A surface that mixes charged groups with exposed hydrophobic side chains poses a chemical problem for a binder. Burying the greasy parts is favorable, but every charge buried along with them loses water and needs a partner in return. Our example is a DUF3558 domain-containing protein from Nocardia, possibly just one domain of it, paired with an 83-residue minibinder. All structures and binding effects here are predicted by computation; none is measured.

Target sequence: MFDPCTWIDDATLSKLGYAPESRARSLADIHGEYTFLSCEYKSPDSVYSLNIMSGNRTMAEGRAKFTSDGDQIQDTTIDGRQAMIVREKAGDFCSVVVQDKVGYIDFDRSIASFLITSGPVPERCSGIVDLVKEILPRVGNN

Starting binder: MLKEELKELIKELKEKLLAVFDKYNAIRKLAKEGSPESPEIIRNMRRELYFLQKEADEVKEEVDKARKKVEAEEGGEDDEEED

Predicted starting complex, target first:
Amino acid sequence: MFDPCTWIDDATLSKLGYAPESRARSLADIHGEYTFLSCEYKSPDSVYSLNIMSGNRTMAEGRAKFTSDGDQIQDTTIDGRQAMIVREKAGDFCSVVVQDKVGYIDFDRSIASFLITSGPVPERCSGIVDLVKEILPRVGNN
Amino acid sequence: MLKEELKELIKELKEKLLAVFDKYNAIRKLAKEGSPESPEIIRNMRRELYFLQKEADEVKEEVDKARKKVEAEEGGEDDEEED
Repeated sequence: MFDPCTWIDDATLSKLGYAPESRARSLADIHGEYTFLSCEYKSPDSVYSLNIMSGNRTMAEGRAKFTSDGDQIQDTTIDGRQAMIVREKAGDFCSVVVQDKVGYIDFDRSIASFLITSGPVPERCSGIVDLVKEILPRVGNN
Repeated sequence: MLKEELKELIKELKEKLLAVFDKYNAIRKLAKEGSPESPEIIRNMRRELYFLQKEADEVKEEVDKARKKVEAEEGGEDDEEED
């Protein structure tokens, strides 16, 4: 299972605008039906937060949950992987969910727009697919 | 100094808003995990979020008042003629 806290090198995180020292592991309940490994990163100015959750929930199970929550789902393919771009009803959040061998990986980014003092607030999904493409080589093959 | 007071209040507001934002994201993460204990934990976190939001609202009122005072001081033509 991909471990988002230890499998991504500091140089890649820095290139993407995240402070490697902000790395914070969050342990999922591994005694439940699902197992998750989760890691959180922040940009140095705290404007961007990225939560990467790797788990054994299938793409179909994930789609059912997102649909039940009323999320907008856009199907796509990223570097040969089945993927979904998921937009919650509440703004400022964008998730890119990609297929992995045992389940899916959720790249959940939030933008603290109240901290942006110059320039326009980016669209909530702007640049996130490129970010995912930079990280996917650390995951390996589907 | 009214402008300096406004800047400090805006800094405090950003800190309060960030605390709200971080708590909201922690709730979102637990909801995505969906463990059996999550509804109880999330309910408690939503109570905490409510109070953090109230703190932010109070500071926002202070920012709004301070901003109006600065605007009133700067609304005169004298400010435009200083160089």

The binder lays its first helix across the site. Binder positions 14 to 21 meet the target's Phe114 and Leu115, while positions 28 to 33 face a region containing the target's Glu40, Glu88, Asp106 and Asp108. Each round mutates the best design so far, called the template, and is compared with it.

## Round 1: E33Y

The binder's Glu33 rests against target Ala28, Phe36 and Met53, with a backbone hydrogen bond to Arg57. With tyrosine there, predicted affinity is essentially unchanged, and the template stays. The ring reaches target Tyr104 and Asp106 and hydrogen bonds to them, but the backbone bond goes, so gains and losses may cancel.

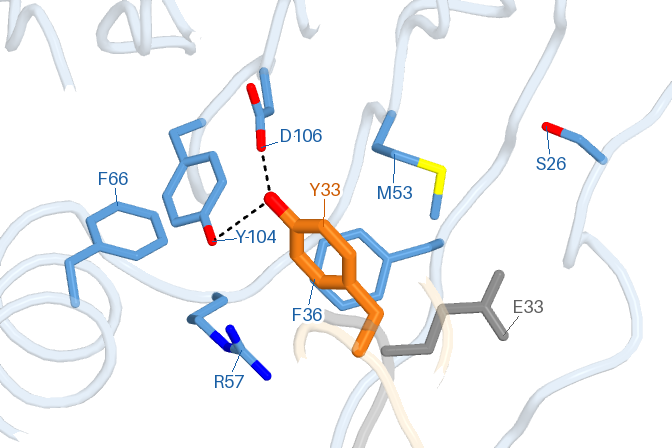
E33Y near target Phe36, Met53, Tyr104 and Asp106, with the old side chain in gray, the new one in orange and target residues in blue. The close-ups each come from a single predicted structure, whose polar contacts are dashed; the discussion ignores those that don't recur across predictions.

## Round 2: K14G+A31L+E33Q

Binder Lys14 lies on target Leu115, Ala31 grazes target Lys65, and Glu33 sits as before. Predicted affinity holds level, so nothing is adopted. Gly14 gives up most of its contact, Leu31 bonds to target Lys65 through its backbone, and Gln33 keeps the glutamate's packing. Neither the lysine at 14 nor the charge at 33 appears essential.

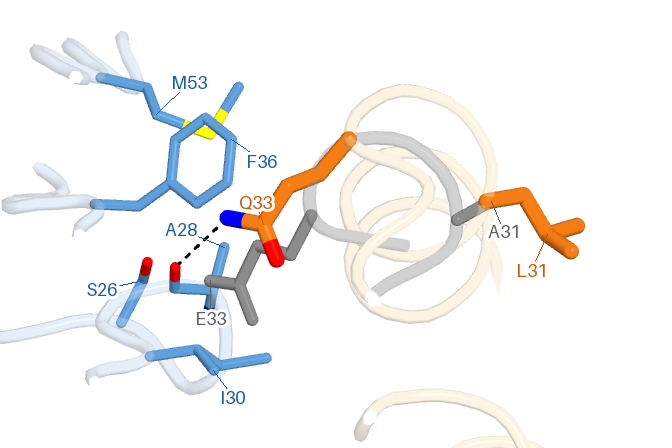
E33Q and A31L with target Ala28, Ile30, Phe36 and Met53.

## Round 3: K29R

Binder Lys29 forms a salt bridge with target Glu40 and touches Ser26 and Asn51. Arginine gives higher predicted affinity, and K29R enters the template. Arg29 keeps the Glu40 bridge, adds one to target Asp108, and hydrogen bonds to Ser49 and Ser110. Its broad guanidinium group can serve several acceptors at once, which probably suits this spot better than lysine's single amino group.

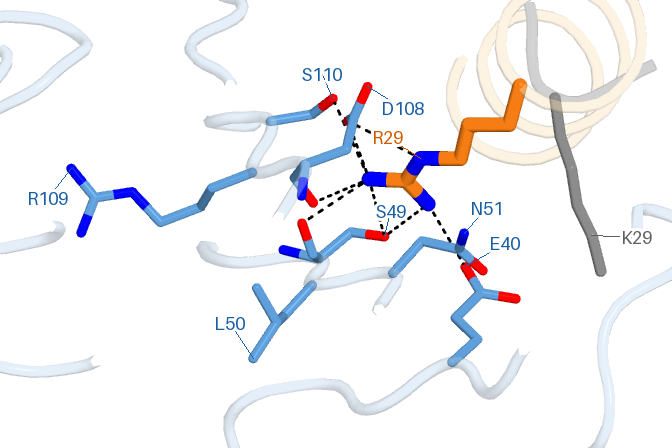
K29R among target Glu40, Ser49, Asn51, Asp108 and Ser110.

## Round 4: L17Q+Y24E+R28L

Binder Leu17 packs against target Phe114, and Tyr24 against Phe93. Arg28 also touches that Phe93, while pairing with target Glu88 and Asp108. Predicted affinity is lower, and the mutations are dropped. Gln17 still meets Phe114, but Glu24 has no lasting contact and Leu28 cannot form salt bridges. Lost ring packing and lost charge pairing are both plausible causes.

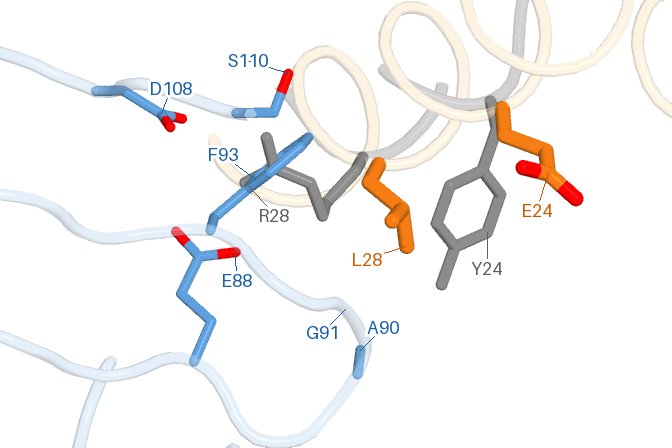
R28L and Y24E near target Glu88, Ala90, Phe93 and Asp108.

## Round 5: S35L

Ser35, in the binder loop after the first helix, only brushes target Ile30. The mutation makes no appreciable difference to predicted affinity and is not kept. Leucine does settle against target Ile30 and Phe36, but this peripheral packing seems to be worth little alone.

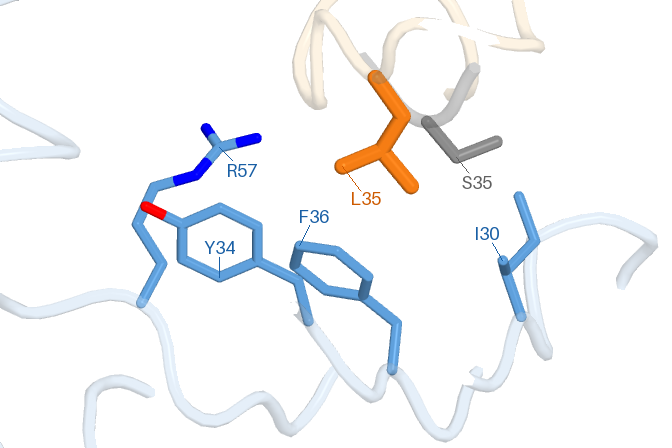
S35L beside target Ile30 and Phe36.

## Round 6: D22F+N25Q+P39E

Binder Asp22 pairs with target Lys42, Asn25 hydrogen bonds to target Ser110, and Pro39 has no regular partner. The result is lower predicted affinity, so the template stands. Phe22 trades the salt bridge for simple packing, Gln25 keeps the Ser110 bond, and Glu39 stays clear of the target. The missing bridge may be responsible, though the binder's Arg28 and Arg29 also lose some hydrogen bonding.

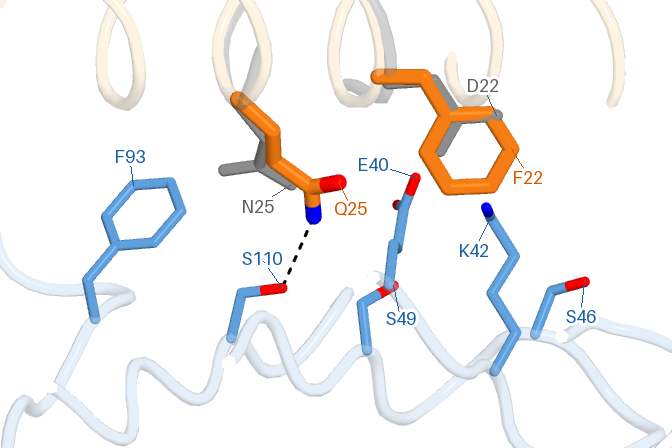
N25Q and D22F with target Lys42, Phe93 and Ser110.

## Round 7: E33Y

This mutation now goes into the Arg29 template, where binder Glu33 lies on target Ala28, Phe36 and Met53 and bonds to Asp29 and Arg57. Again predicted affinity barely moves, and glutamate stays. Tyr33 hydrogen bonds to target Asp106 instead, apparently an even exchange.

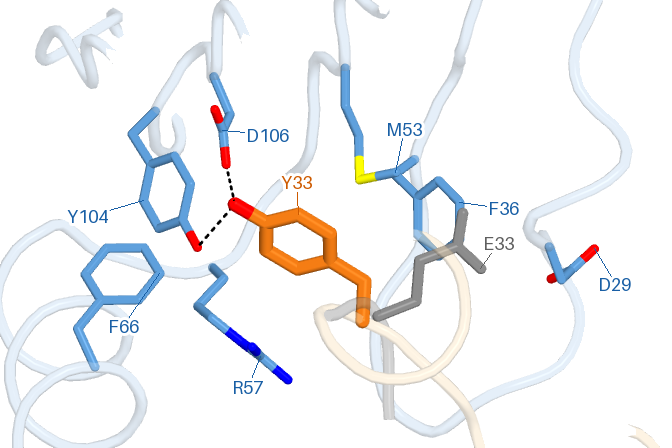
E33Y with target Asp29, Phe36, Met53 and Asp106.

## Round 8: F21V+Y24W+E33Y

Binder Phe21 spans target Ser49, Ser110, Ile111, Ala112 and Phe114. Tyr24 touches target Phe93, and Glu33 lies by Phe36 and Met53. Predicted affinity is much lower, and the variant is set aside. Val21 reaches only Phe114, while Trp24 keeps Phe93 and Tyr33 again finds Asp106. Since E33Y alone is neutral, suspicion falls on the other mutations, especially the short valine, which likely leaves a gap.

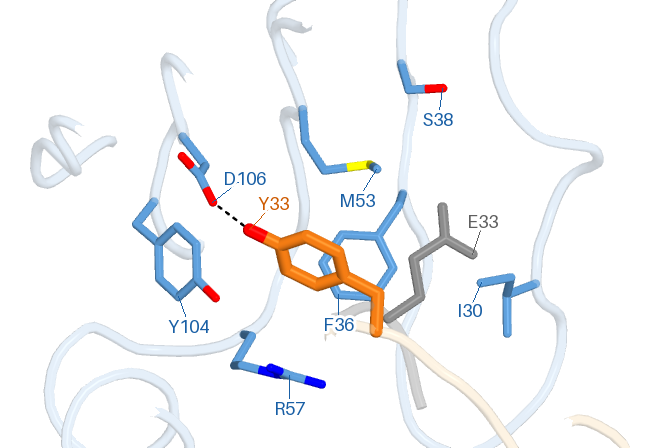
E33Y near target Phe36, Met53, Arg57, Tyr104 and Asp106.

## Round 9: L17Y+L18R+Y24D

Binder Leu17 and Leu18 both cover target Phe114, with Leu18 also touching Ser46, and Tyr24 meets target Phe93. This combination has lower predicted affinity and is not carried forward. Tyr17 and Arg18 still reach Phe114, but Asp24 loses Phe93, echoing round 4. Placing a charge against the hydrophobic Phe114 may add to the cost.

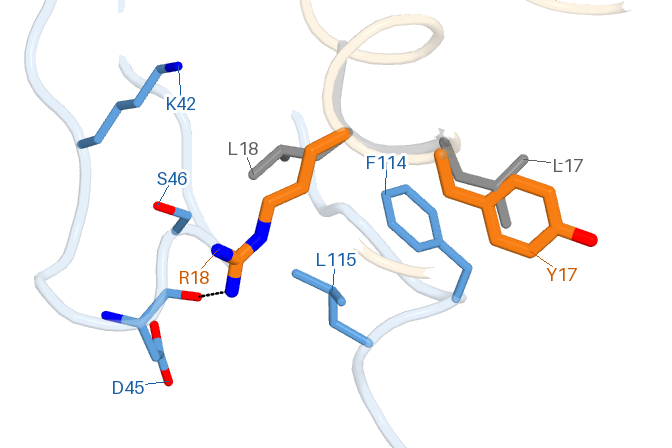
L18R and L17Y near target Ser46, Phe114 and Leu115.

## Round 10: R29L

Binder Arg29 ties together target Glu40, Ser49, Asp108 and Ser110. With leucine in its place, predicted affinity is about the same, and arginine remains. Leu29 loses those polar bonds and packs against target Asn51, Met53 and Asp108. Perhaps nonpolar contact, with no binder charge to strip of water, compensates. A rich network of bonds is not necessarily an indispensable one.

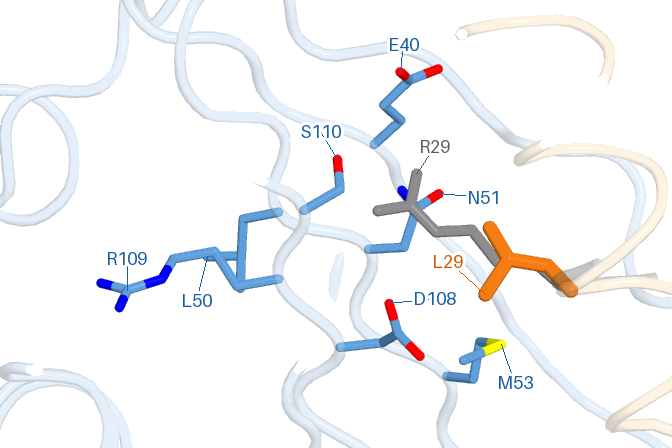
R29L among target Glu40, Asn51, Met53 and Asp108.

## Round 11: L17W+F21Y+R28V

Binder Leu17 touches target Phe114, Phe21 covers the target from Ser110 to Phe114, and Arg28 bridges target Glu88 and Asp108. Together the mutations leave predicted affinity far lower, and none is retained. Trp17 stays on Phe114 and Tyr21 adds hydrogen bonds to target Ser110, Ile111 and Ala112, but Val28 keeps only Phe93. Losing the salt bridges is a likely cost, although a buried hydroxyl or a bulky tryptophan could also contribute.

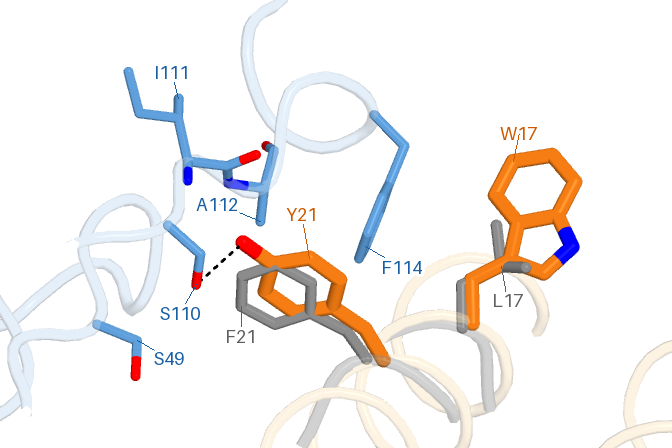
F21Y and L17W with target Ser110, Ile111, Ala112 and Phe114.

## Round 12: K14M+F21L+A31F

Binder Lys14 contacts target Leu115, Phe21 holds its broad patch around target Ala112, and Ala31 skims target Lys65. No real change in predicted affinity follows, so the template is unaltered. Leu21 retains target Ala112 and Phe114, Met14 adds contact with Phe114, and Phe31 hardly engages. Leucine may fill enough of the space at 21, or methionine may offset a loss.

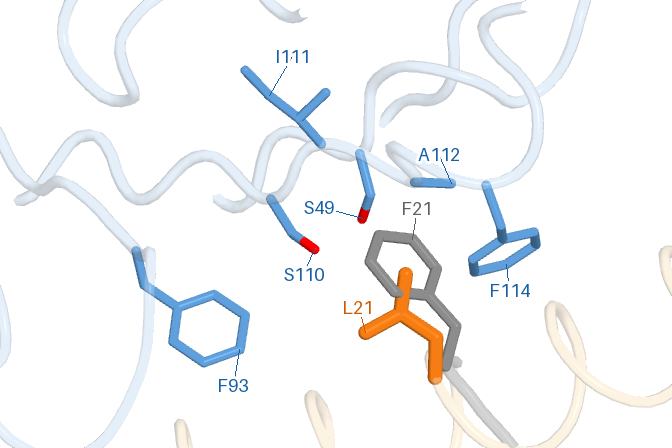
F21L against target Ser110, Ile111, Ala112 and Phe114.

## Round 13: K14L+K32R+E33Y

Binder Lys32 pairs with target Asp106 and Asp108 and hydrogen bonds to Ser95. Lys14 lies on target Leu115, and Glu33 on Phe36 and Met53. Predicted affinity is comparable to the template's, and the set is not adopted. Arg32 keeps Ser95 and Asp106 while exchanging Asp108 for Glu88, and Leu14 and Tyr33 largely preserve the old packing. Either positive side chain seems to serve at 32.

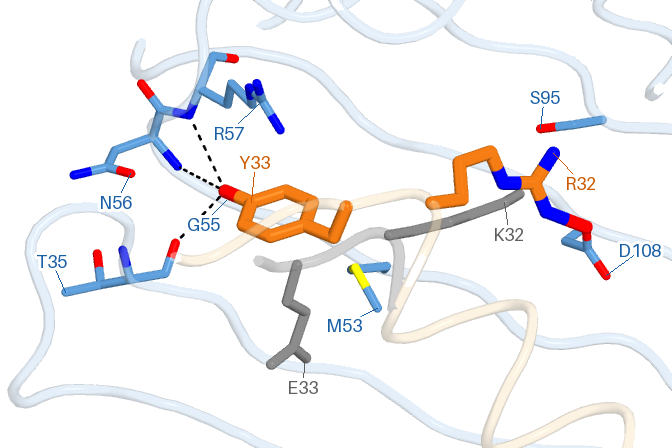
E33Y and K32R near target Met53, Arg57, Ser95 and Asp108.

## Round 14: R29I

Binder Arg29, partner of target Glu40 and Asp108, now becomes a branched hydrophobic residue. Predicted affinity stays roughly where it was, as does the template. Like leucine, Ile29 packs against target Asn51, Met53 and Asp108, supporting the idea that moderate nonpolar bulk can substitute here.

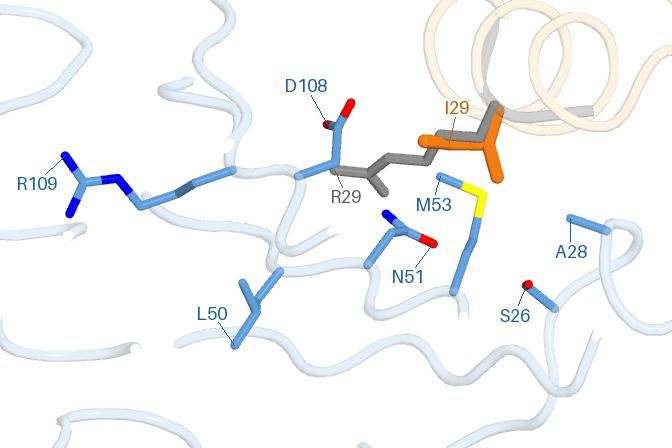
R29I beside target Asn51, Met53 and Asp108.

## Round 15: S35L+P36A+E40Q

In the binder's loop, Ser35 and Pro36 lightly touch target Ile30 and Gly32, respectively. The binder's own Glu40, in its second helix, makes no steady contact. Predicted affinity comes out higher, and all three mutations join the template. Leu35 packs against target Phe36, while Ala36 and Gln40 remain unengaged. Because S35L alone is neutral, the contacts do not explain the gain. A more adaptable loop or less negative charge might help.

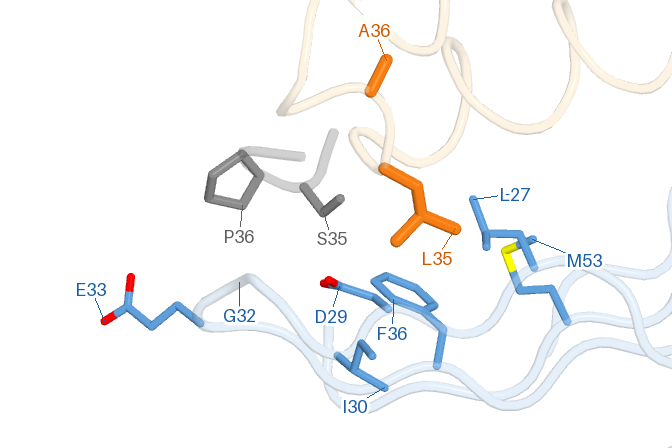
S35L and P36A near target Ile30, Gly32 and Phe36.

## Round 16: R28M+R29L+E37D

Binder Arg28 and Arg29 share target Asp108 and pair with Glu88 and Glu40, respectively. Binder Glu37 just reaches the target loop around Gly32. Against the new template, predicted affinity is lower, and the variant is discarded. Met28 has no stable contact, Leu29 touches target Leu27 and Asn51, and Asp37 remains marginal. Given that R29L was tolerated earlier, losing Arg28, or both charges together, is the likelier cause.

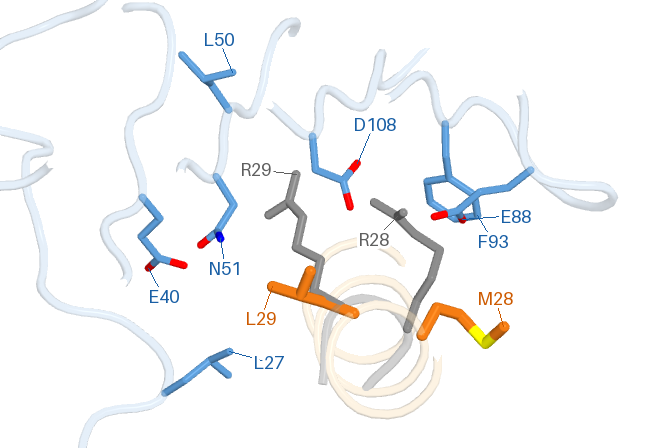
R29L and R28M with target Leu27, Glu40, Asn51, Glu88 and Asp108.

## Round 17: R29W+L30K+E61A

Binder Arg29 bridges target Glu40 and Asp108, Leu30 packs against target Leu27, and Glu61 is away from the interface. Much lower predicted affinity keeps these mutations out of the template. Trp29 lies against target Ser26, Leu27, Ser38 and Asn51, and Lys30 loses the Leu27 contact. Tryptophan may be too large for the space that leucine and isoleucine fit, but its effect is not isolated.

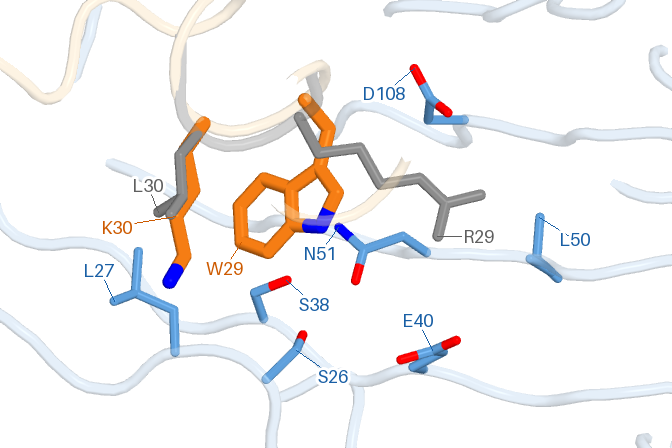
R29W and L30K near target Ser26, Leu27, Ser38 and Asn51.

## Round 18: L18Q+R29E+K32D

Binder Leu18 touches target Ser46 and Phe114, while Arg29 and Lys32 between them pair with target Glu40, Asp106 and Asp108. Predicted affinity is drastically lower, and the template is kept. The variant has no reliably modelled binding position, so its contacts are unknown. Repulsion is a reasonable inference, since the new carboxylates would face the target's own.

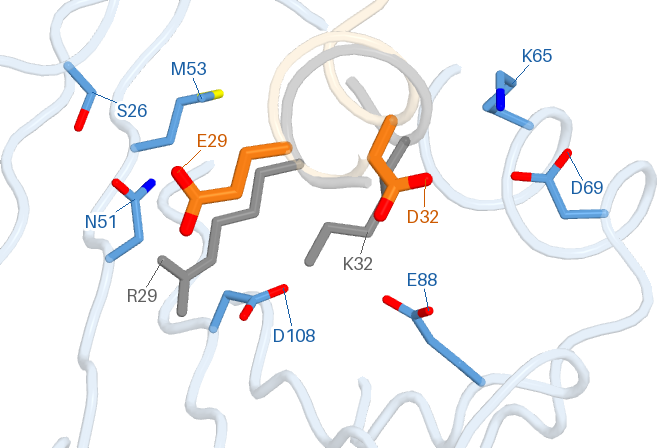
R29E and K32D, with the variant laid onto the template's pose, near target Asn51, Met53, Glu88 and Asp108.

## Round 19: Y24F+R29D+L35M

Binder Tyr24 meets target Phe93, Arg29 pairs with target Glu40 and Asp108, and Leu35 rests on target Phe36. Here too predicted affinity is far lower, and nothing is carried forward. The model cannot place this binder with confidence. Y24F and L35M are conservative, so the acid at 29 is the leading suspect.

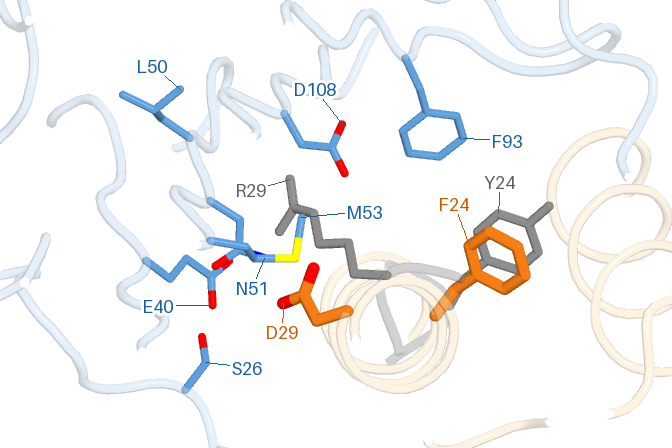
R29D and Y24F near target Glu40, Asn51, Phe93 and Asp108.

## What the target asks of a binder

The best design overall is the round 15 template, K29R+S35L+P36A+E40Q. Its predicted affinity is higher than the starting binder's, and its interface is modelled with confidence.

Final binder: MLKEELKELIKELKEKLLAVFDKYNAIRRLAKEGLAESPQIIRNMRRELYFLQKEADEVKEEVDKARKKVEAEEGGEDDEEED

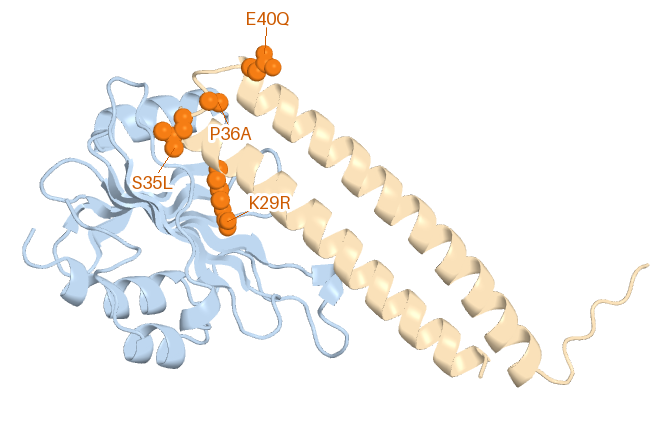
The whole final complex, with the target in pale blue, the binder in pale orange and side chains that differ from the start as orange spheres.

The predictions favor a helix that brings positive charge to the target's Glu40, Glu88, Asp106 and Asp108. That means arginine at binder position 28 and lysine or arginine at 32. At 29, arginine is preferred to lysine, though leucine and isoleucine do about as well while the neighboring charges remain.

They also favor hydrophobic cover for the target's aromatic rings: leucines at binder positions 17 and 18 for Phe114, phenylalanine or perhaps leucine at 21, and tyrosine at 24 for Phe93. Binder Asp22 and Asn25 supply polar partners for target Lys42 and Ser110. Positions 14, 31 and 33 are tolerant, and Leu35, Ala36 and Gln40 are favored as a set.

What to avoid is inferred from combined mutations, so it is less certain for any one residue. The predictions argue against acids at binder positions 24, 29 and 32, removing the charge at 22 or 28, a side chain as short as valine at 21, and one as bulky as tryptophan at 29.